# Redesigning a Minibinder for a Lipocalin-like Domain, Substitution by Substitution

The target is a lipocalin-like domain-containing protein from Flavobacteriales.

Target sequence: MFKVFCLASFLAVSSLINAQKITKENVTGFWKLKEAGFYEGKEKVIKEFDNCRLMRNYAIREDGFAVYNYTEGSVGNCSPSEPRLSFWRIVENRIQFYVDDQNILEEVVVIMNKDNTITFSSYIPERKKVDGDAFAEKIANTVHYDILEKQ

Starting minibinder: VHELNRKGYRARLSNKRGMRKRIEAESLEELVEKLKKIAKEEIKAHGEDLFEADLYNEDDGAEYVVVYDAKKDTLKIYDAYSGEVLVVA

Predicted structure:
Amino acid sequence: MFKVFCLASFLAVSSLINAQKITKENVTGFWKLKEAGFYEGKEKVIKEFDNCRLMRNYAIREDGFAVYNYTEGSVGNCSPSEPRLSFWRIVENRIQFYVDDQNILEEVVVIMNKDNTITFSSYIPERKKVDGDAFAEKIANTVHYDILEKQ
Amino acid sequence: VHELNRKGYRARLSNKRGMRKRIEAESLEELVEKLKKIAKEEIKAHGEDLFEADLYNEDDGAEYVVVYDAKKDTLKIYDAYSGEVLVVA
């Protein structure tokens, strides 16, 4: 029996009343980064981003393409780097951004929030083991999240 | 993912104790030197064996975790997402 569904079932229970079903219709859009962070246990740690980092966005398109626009630089000298182009698809409560079946570029757990935002979180189906380095193991198993606002 | 070999760095270092420092360096070697100095000062000030901090590169938004072990006099810089060790010094 695979452990993959255990992580998703905790979140699915909390969303039953609000029909936490992601669909192509409700994830399509232009999503600008609003907040990012990570979890230490149950504590949420919000990253202190500048306005350059907060310009990052996903354009998730009805034609099956997704564009992730990454911005680089410092305050006052912010520029886009080369955008990431991929296909996208929904698998249960996750989005896969992929080139082909063997090349998934990014996979995120998705929550549709009530305030016109979407949360993308790290997908960690199995705990990673890193022998001989407890810090590397902690880092590799840290859940990061992005909250994005539909534009 | 191995963005640490760039020329020039403008970076922010922060930790859970509320330490916030801006670091400018012309090379990876200079960055490591400054990081070790800060880590040793913090360890002495707080009487700890380990220094752990987040490092954010302001030029490209790359994120790292810095760990300095005072007993081994060893600094490691990890990719903040994968946990891959990028520097050992």
């Amino acid at each position: 029996m695979f452990k993959v569904f255990c992580l998703a079932s905790f979140l699915a229970v909390s969303s039953l009343i609000n029909a936490q079903k992601i669909t192509k219709e409700n994830v399509t859009g232009f999503w600008k980064l609003k907040e990012a962070g990570f979890y230490e246990g149950k504590e949420k740690v919000i990253k202190e981003f500048d306005n350059c980092r907060l310009m990052r966005n996903y354009a998730i398109r009805e034609d099956g393409f997704a564009v992730y626009n990454y911005t680089e630089g410092s305050v006052g000298n912010c520029s886009p780097s080369e955008p990431r182009l991929s296909f996208w698809r929904i698998v249960e409560n996750r989005i896969q951004f992929y080139v082909d079946d063997q090349n998934i570029l990014e996979e995120v757990v998705v929550i549709m929030n009530k305030d016109n935002t979407i949360t993308f979180s790290s997908y960690i189906p199995e705990r990673k083991k890193v022998d001989g380095d407890a810090f590397a193991e902690k880092i590799a198993n840290t859940v990061h999240y992005d909250i994005l606002e539909k534009q | 993912v191995h963005e640490l070999n760039r020329k020039g760095y403008r970076a922010r270092l922060s930790n859970k104790r509320g330490m916030r420092k801006r670091i400018e360096a012309e090379s990876l070697e200079e960055l490591v030197e400054k990081l070790k100095k800060i880590a040793k000062e913090e360890i002495k000030a707080h009487g700890e064996d380990l220094f752990e901090a987040d490092l954010y590169n302001e030029d490209d938004g790359a994120e790292y975790v810095v760990v300095y072990d005072a007993k081994k006099d060893t600094l490691k810089i990890y990719d903040a997402y994968s946990g891959e060790v990028l520097v050992v010094a």

Every structure and every binding outcome described here was computed from predicted models; nothing was measured in a laboratory.

## Step 1: Y78V

Y78 sits on the binder's fifth strand, and this step replaced it with valine. The substitution was computed to be strongly unfavorable, so the starting design remained the incumbent. Y78 had hydrogen-bonded to the target's D133 and rested against D133, F135, A136 and I139. With valine, the model no longer placed the interface reliably. Valine is greasy enough for F135 and I139, but it has neither an aromatic ring nor a hydroxyl, which probably left both the packing and the D133 contact wanting.

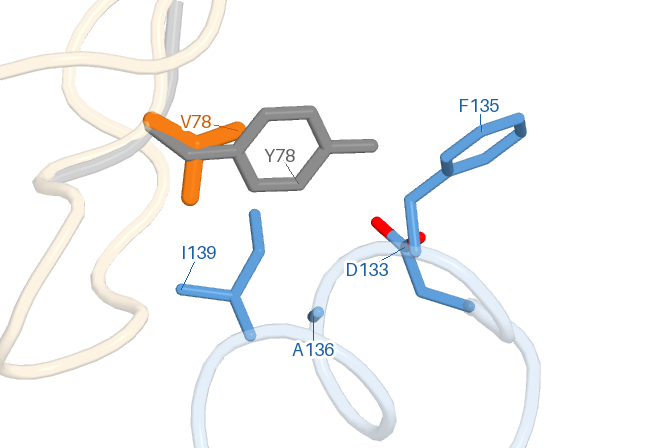
Close-up of Y78V laid onto the earlier design's pose, with the old side chain in gray, the new one in orange and target residues D133, F135, A136 and I139 in blue. The close-ups each come from a single predicted structure, whose polar contacts are dashed; the text counts only contacts that most of the models share.

## Step 2: R20E + V65A

Two strand residues changed together: R20 on strand 2 became glutamate, and V65 on strand 4 became alanine. The pair scored below the incumbent, which was kept. R20 had formed a salt bridge with the target's E48; E20 held no steady contact, as might be expected when two negative charges face each other. V65 had packed against I139, whereas the smaller A65 touched F135 instead. Contacts from L50 to F135 and from the backbone of A80 to H144 also vanished. The two effects can't be separated here.

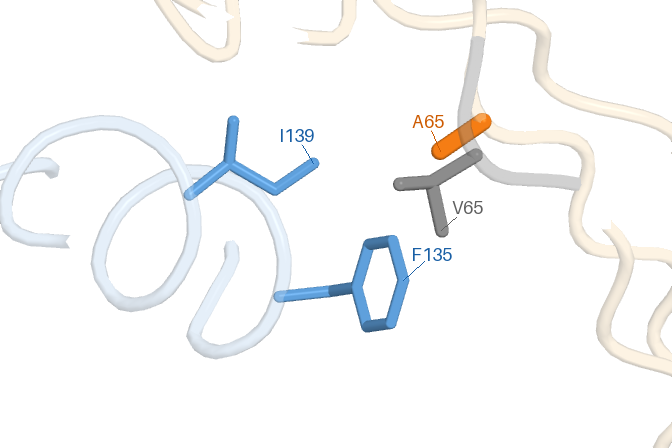
Close-up of V65A, with target residues F135 and I139.

## Step 3: E63K

On strand 4, E63 was swapped for lysine, reversing its charge. The predicted effect was negative and large, and the incumbent stood. E63 had made salt bridges with the target's K47 and R53 while also lying against K47. The lysine variant gave no dependable interface. A positive side chain facing two positive target residues would likely be repelled, which fits the result.

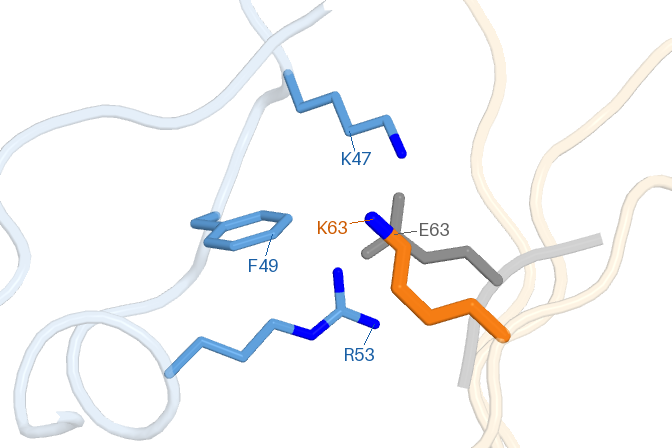
Close-up of E63K, with target residues K47, F49 and R53.

## Step 4: K76E

K76, on strand 5, was replaced by glutamate, another reversal of charge. This one, too, was expected to hurt badly, and it was not carried forward. The lysine had paired with the target's D133 in a salt bridge. Glutamate would set negative against negative, a plausible reason why the model lost confidence in how the binder sat.

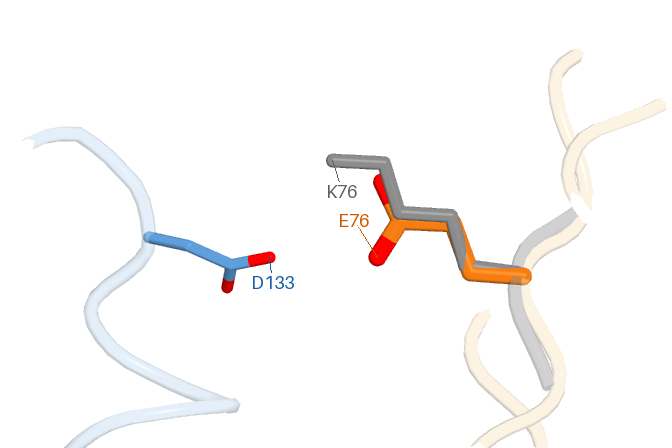
Close-up of K76E laid onto the earlier design's pose, with target residue D133.

## Step 5: D59R + Y81T

This step altered two loop positions, turning D59 into arginine and Y81 into threonine. Together they scored far below the incumbent, which stayed in place. Residue 59 only grazed the target's E72 and G73, before and after. Y81 had hydrogen-bonded to K47 and packed against H144, while T81 made just glancing contact with I139, A140 and H144. Threonine is small and has no ring, so lost packing is a likely contributor, though the pair was never split. E52 also lost its contact with F135.

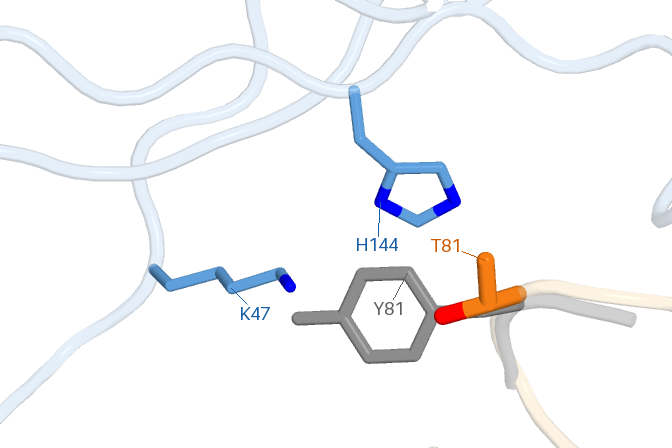
Close-up of Y81T, with target residues K47 and H144.

## Step 6: D60L + Y78W

Here D60, in a loop, became leucine, and Y78 on strand 5 became tryptophan. The combination was computed to be highly unfavorable, leaving the incumbent untouched. D60 had contributed a hydrogen bond from its backbone to the target's Y70; Y78 had its bond to D133 and its packing around F135, A136 and I139. Neither new residue was placed with confidence. Tryptophan keeps an aromatic ring but is larger and lacks tyrosine's hydroxyl, which may matter beside D133. How much D60L added is unknown.

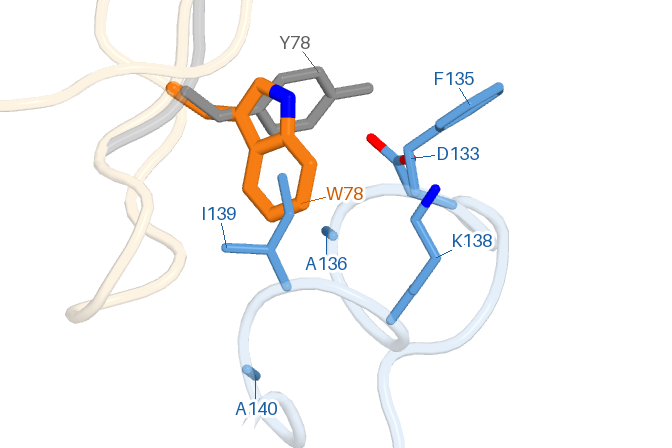
Close-up of Y78W laid onto the earlier design's pose, with target residues D133, F135, A136, K138, I139 and A140.

## Step 7: G83W

G83 lies in a loop near the binder's C-terminus, and tryptophan took its place. The predicted effect was strongly negative, so glycine was retained. It had made only light contact with the target's A136, I139 and A140. Replacing the smallest residue with the largest probably demanded more room than this spot offers, and the modelled interface became unreliable.

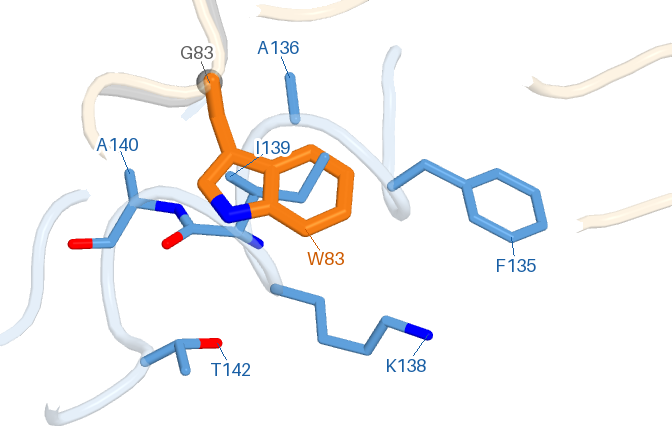
Close-up of G83W laid onto the earlier design's pose, with target residues F135, A136, K138, I139, A140 and T142.

## Step 8: E52D + S82R

E52 on strand 3 was shortened to aspartate, while S82 in a loop became arginine. The pair was expected to hurt a great deal, and the incumbent survived again. E52 had packed against the target's F135 and formed a salt bridge with K138; S82 had brushed I139 and A140. Neither replacement was positioned reliably. Aspartate keeps the charge but has less reach, and arginine brings bulk and charge to a spot near nonpolar residues. Either could be responsible.

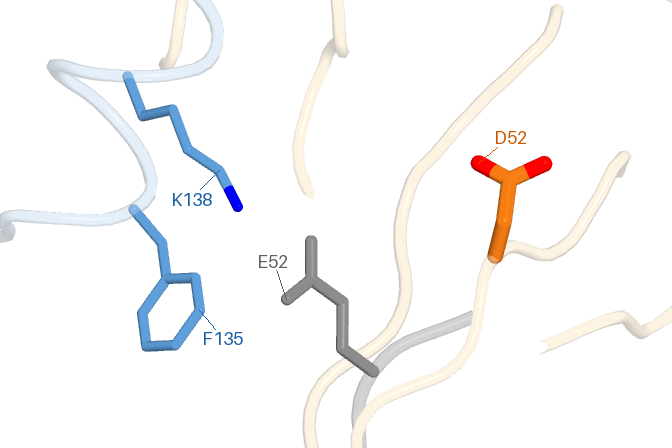
Close-up of E52D laid onto the earlier design's pose, with target residues F135 and K138.

## Step 9: G83A

The loop position from step 7 came up again, this time with alanine. It scored above the incumbent and became the new one, so A83 was carried forward. The light touch of glycine turned into real packing against the target's A136, I139 and A140. One extra methyl group seems to suit this small, nonpolar patch. Y56 also gained a contact with F49.

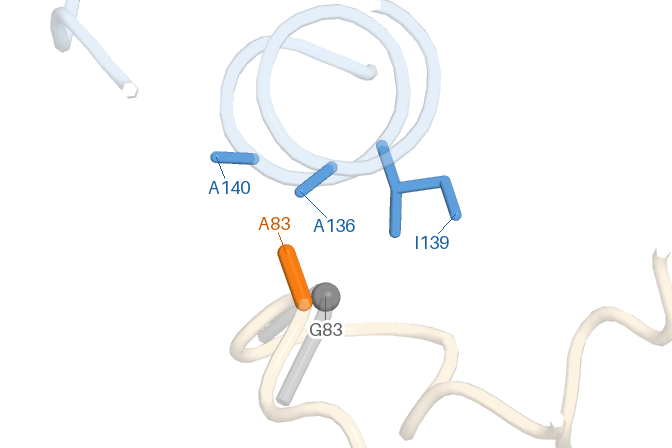
Close-up of G83A, with target residues A136, I139 and A140.

## Step 10: G8S + G61Q

Two glycines were replaced: G8, in a loop, by serine, and G61, on strand 4, by glutamine. The pair was computed to be favorable, and both substitutions joined the incumbent. Residue 8 had no steady target contact in either form. G61 had merely grazed R53, whereas Q61 packed against R53, R56 and E72 and hydrogen-bonded to R56, T71 and the backbone of G73. Its own backbone bonded to R53, and the backbones of D59 and G73 also paired. A long polar side chain plausibly suits these polar neighbors, although G61Q was not tested without G8S.

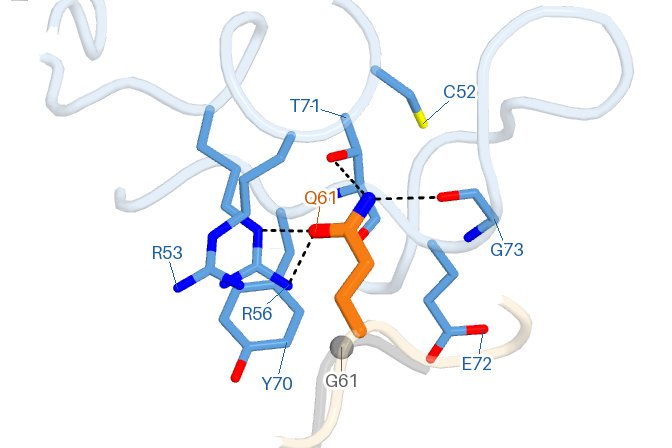
Close-up of G61Q, with target residues C52, R53, R56, Y70, T71, E72 and G73.

## Step 11: R20N

R20 on strand 2 was revisited, now with asparagine. The substitution scored below the incumbent and was dropped. Arginine's salt bridge with the target's E48 gave way to a hydrogen bond, so contact survived but the opposite charge did not. That loss probably weakened the pairing. The backbone bond from Q61 to R53 disappeared as well.

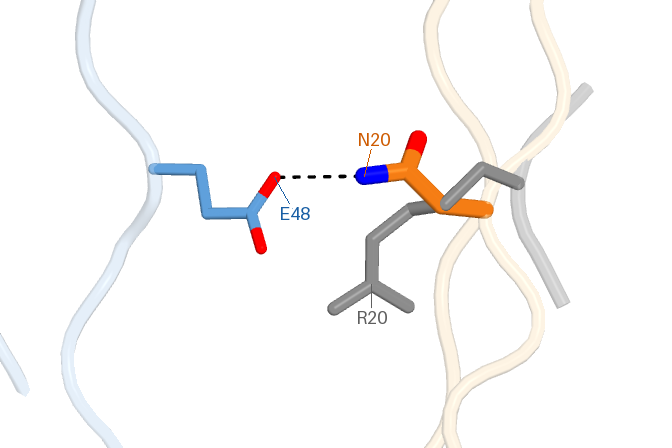
Close-up of R20N, with target residue E48.

## Step 12: Y81S + A83G

In the same C-terminal loop, Y81 became serine and A83 went back to glycine. The predicted effect was negative and large, so the incumbent kept both residues. Y81 had bonded to the target's K47 and packed on H144; A83 had packed on A136, I139 and A140. The model placed neither replacement confidently. Both new residues are smaller, and lost packing is a reasonable inference, but the shares of blame are unclear.

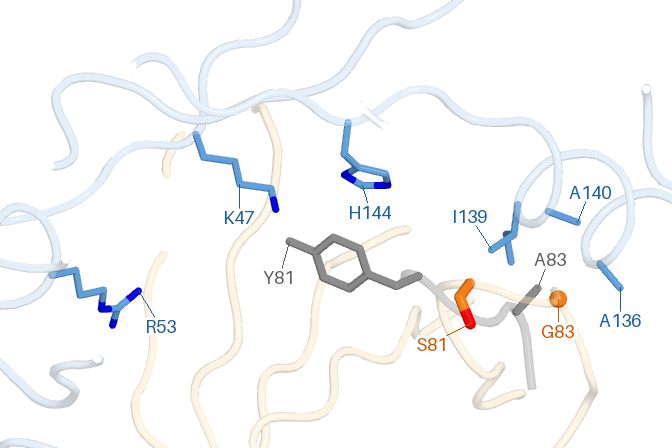
Close-up of Y81S and A83G, with target residues K47, R53, A136, I139, A140 and H144.

## Step 13: D54G

D54, on strand 3, was changed to glycine. This was expected to hurt, and aspartate stayed. The residue had only skimmed the target's F38, and glycine let even that go. Elsewhere, E63 gained packing on F49, while R12 lost its bond to the backbone of E48 and Q61 its packing on R56. These contacts don't clearly explain the drop.

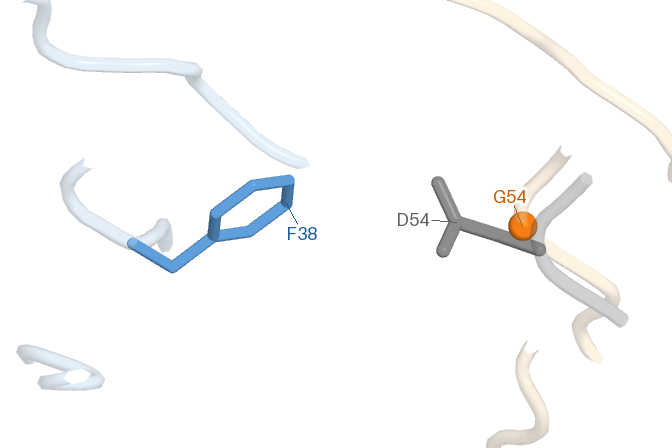
Close-up of D54G, with target residue F38.

## Step 14: Y56W

Also on strand 3, Y56 was replaced by tryptophan. It was computed to be unfavorable, and tyrosine remained. Both aromatic residues packed against the target's F49, so the direct contact offers no explanation. The visible losses were at neighbors: R12's bond to the backbone of E48, and Q61's bond to T71 and packing on E72.

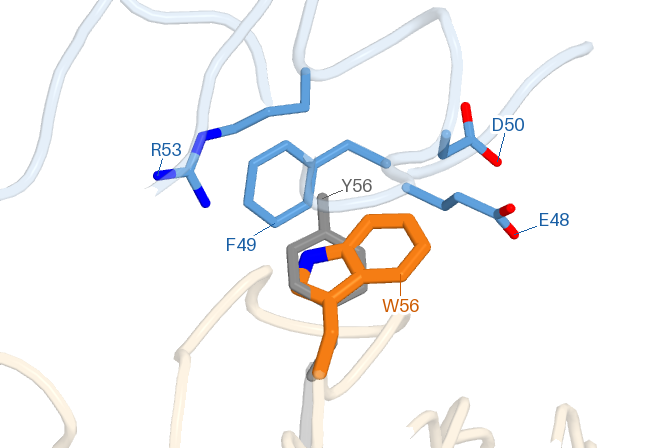
Close-up of Y56W, with target residues E48, F49, D50 and R53.

## Step 15: E52H

Position 52 returned, with histidine in place of glutamate. The variant scored below the incumbent, which held. E52's salt bridge with the target's K138 was replaced by packing on F135, and Q61 no longer packed on R56. Histidine lacks glutamate's negative charge, so the ring contact apparently did not make up for the lost pairing.

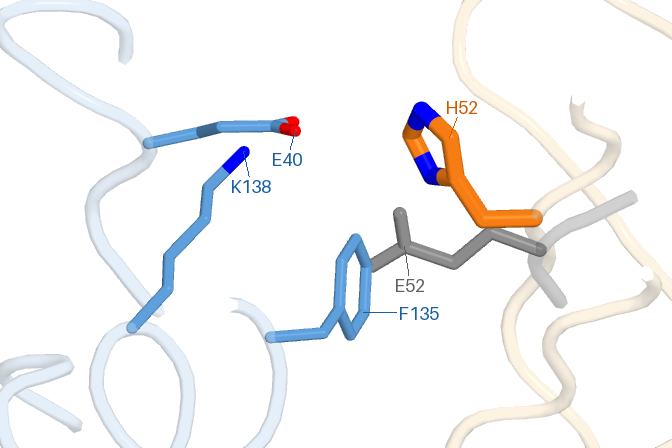
Close-up of E52H, with target residues E40, F135 and K138.

## Step 16: R10K + E63S

R10 on strand 1 became lysine, and E63 on strand 4 became serine. Together they were expected to hurt badly, and neither was kept. R10 had barely reached the target's S74, and K10 held nothing steady. E63 lost its salt bridges with K47 and R53, leaving S63 with only slight contact there. Serine's missing charge is the likelier problem, though the pair was not separated. Y56 regained packing on R53, but bonds from R12, D59 and Q61 were lost.

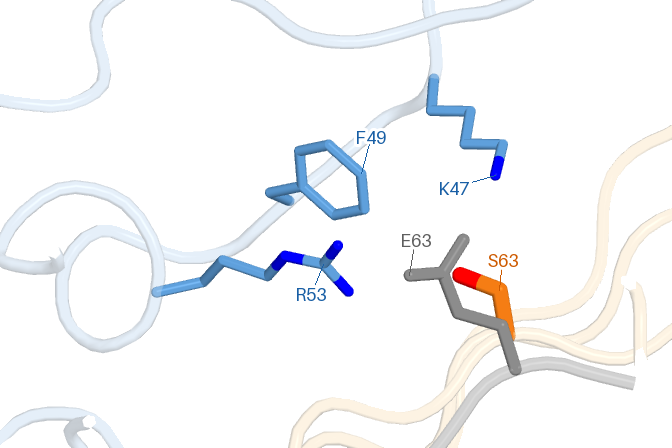
Close-up of E63S, with target residues K47, F49 and R53.

## The final design

The best design overall is the incumbent from step 10, carrying G8S, G61Q and G83A. It is predicted to bind far better than the start.

Final minibinder: VHELNRKSYRARLSNKRGMRKRIEAESLEELVEKLKKIAKEEIKAHGEDLFEADLYNEDDQAEYVVVYDAKKDTLKIYDAYSAEVLVVA

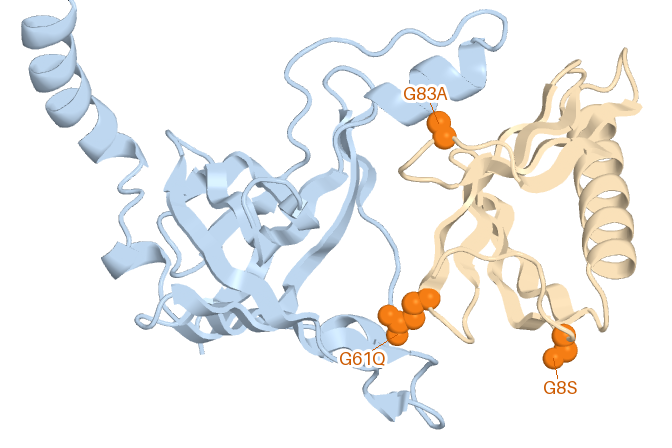
The whole final complex, with the target in pale blue, the binder in pale orange and the side chains that differ from the start as orange spheres.

## What this target wants from a binder

The predictions favor a binder whose charges answer the target's. Position 63 calls for a negative side chain facing K47 and R53: lysine failed alone, and serine failed alongside R10K. Position 76 favors a positive one facing D133, and position 20 favors arginine facing E48, where even asparagine fell short. Glutamate looks best at 52, opposite K138; histidine lost ground, and aspartate did too, though paired with S82R.

Around F135, A136 and I139, tyrosine at 78 is the clear preference, since valine alone and tryptophan in a pair both did poorly. Tyrosine also seems worth keeping at 81, near K47 and H144, although both replacements came with other substitutions. At 83, alanine fits where tryptophan appears too big and glycine too slight.

A long polar side chain at 61 looks promising beside R53, R56 and T71, with the caution that it arrived with G8S. Tyrosine at 56 and aspartate at 54 are also favored, for reasons the contacts leave open. Above all, avoid reversing charges at the salt bridges, and avoid forcing bulk into the small patch by A136 and A140.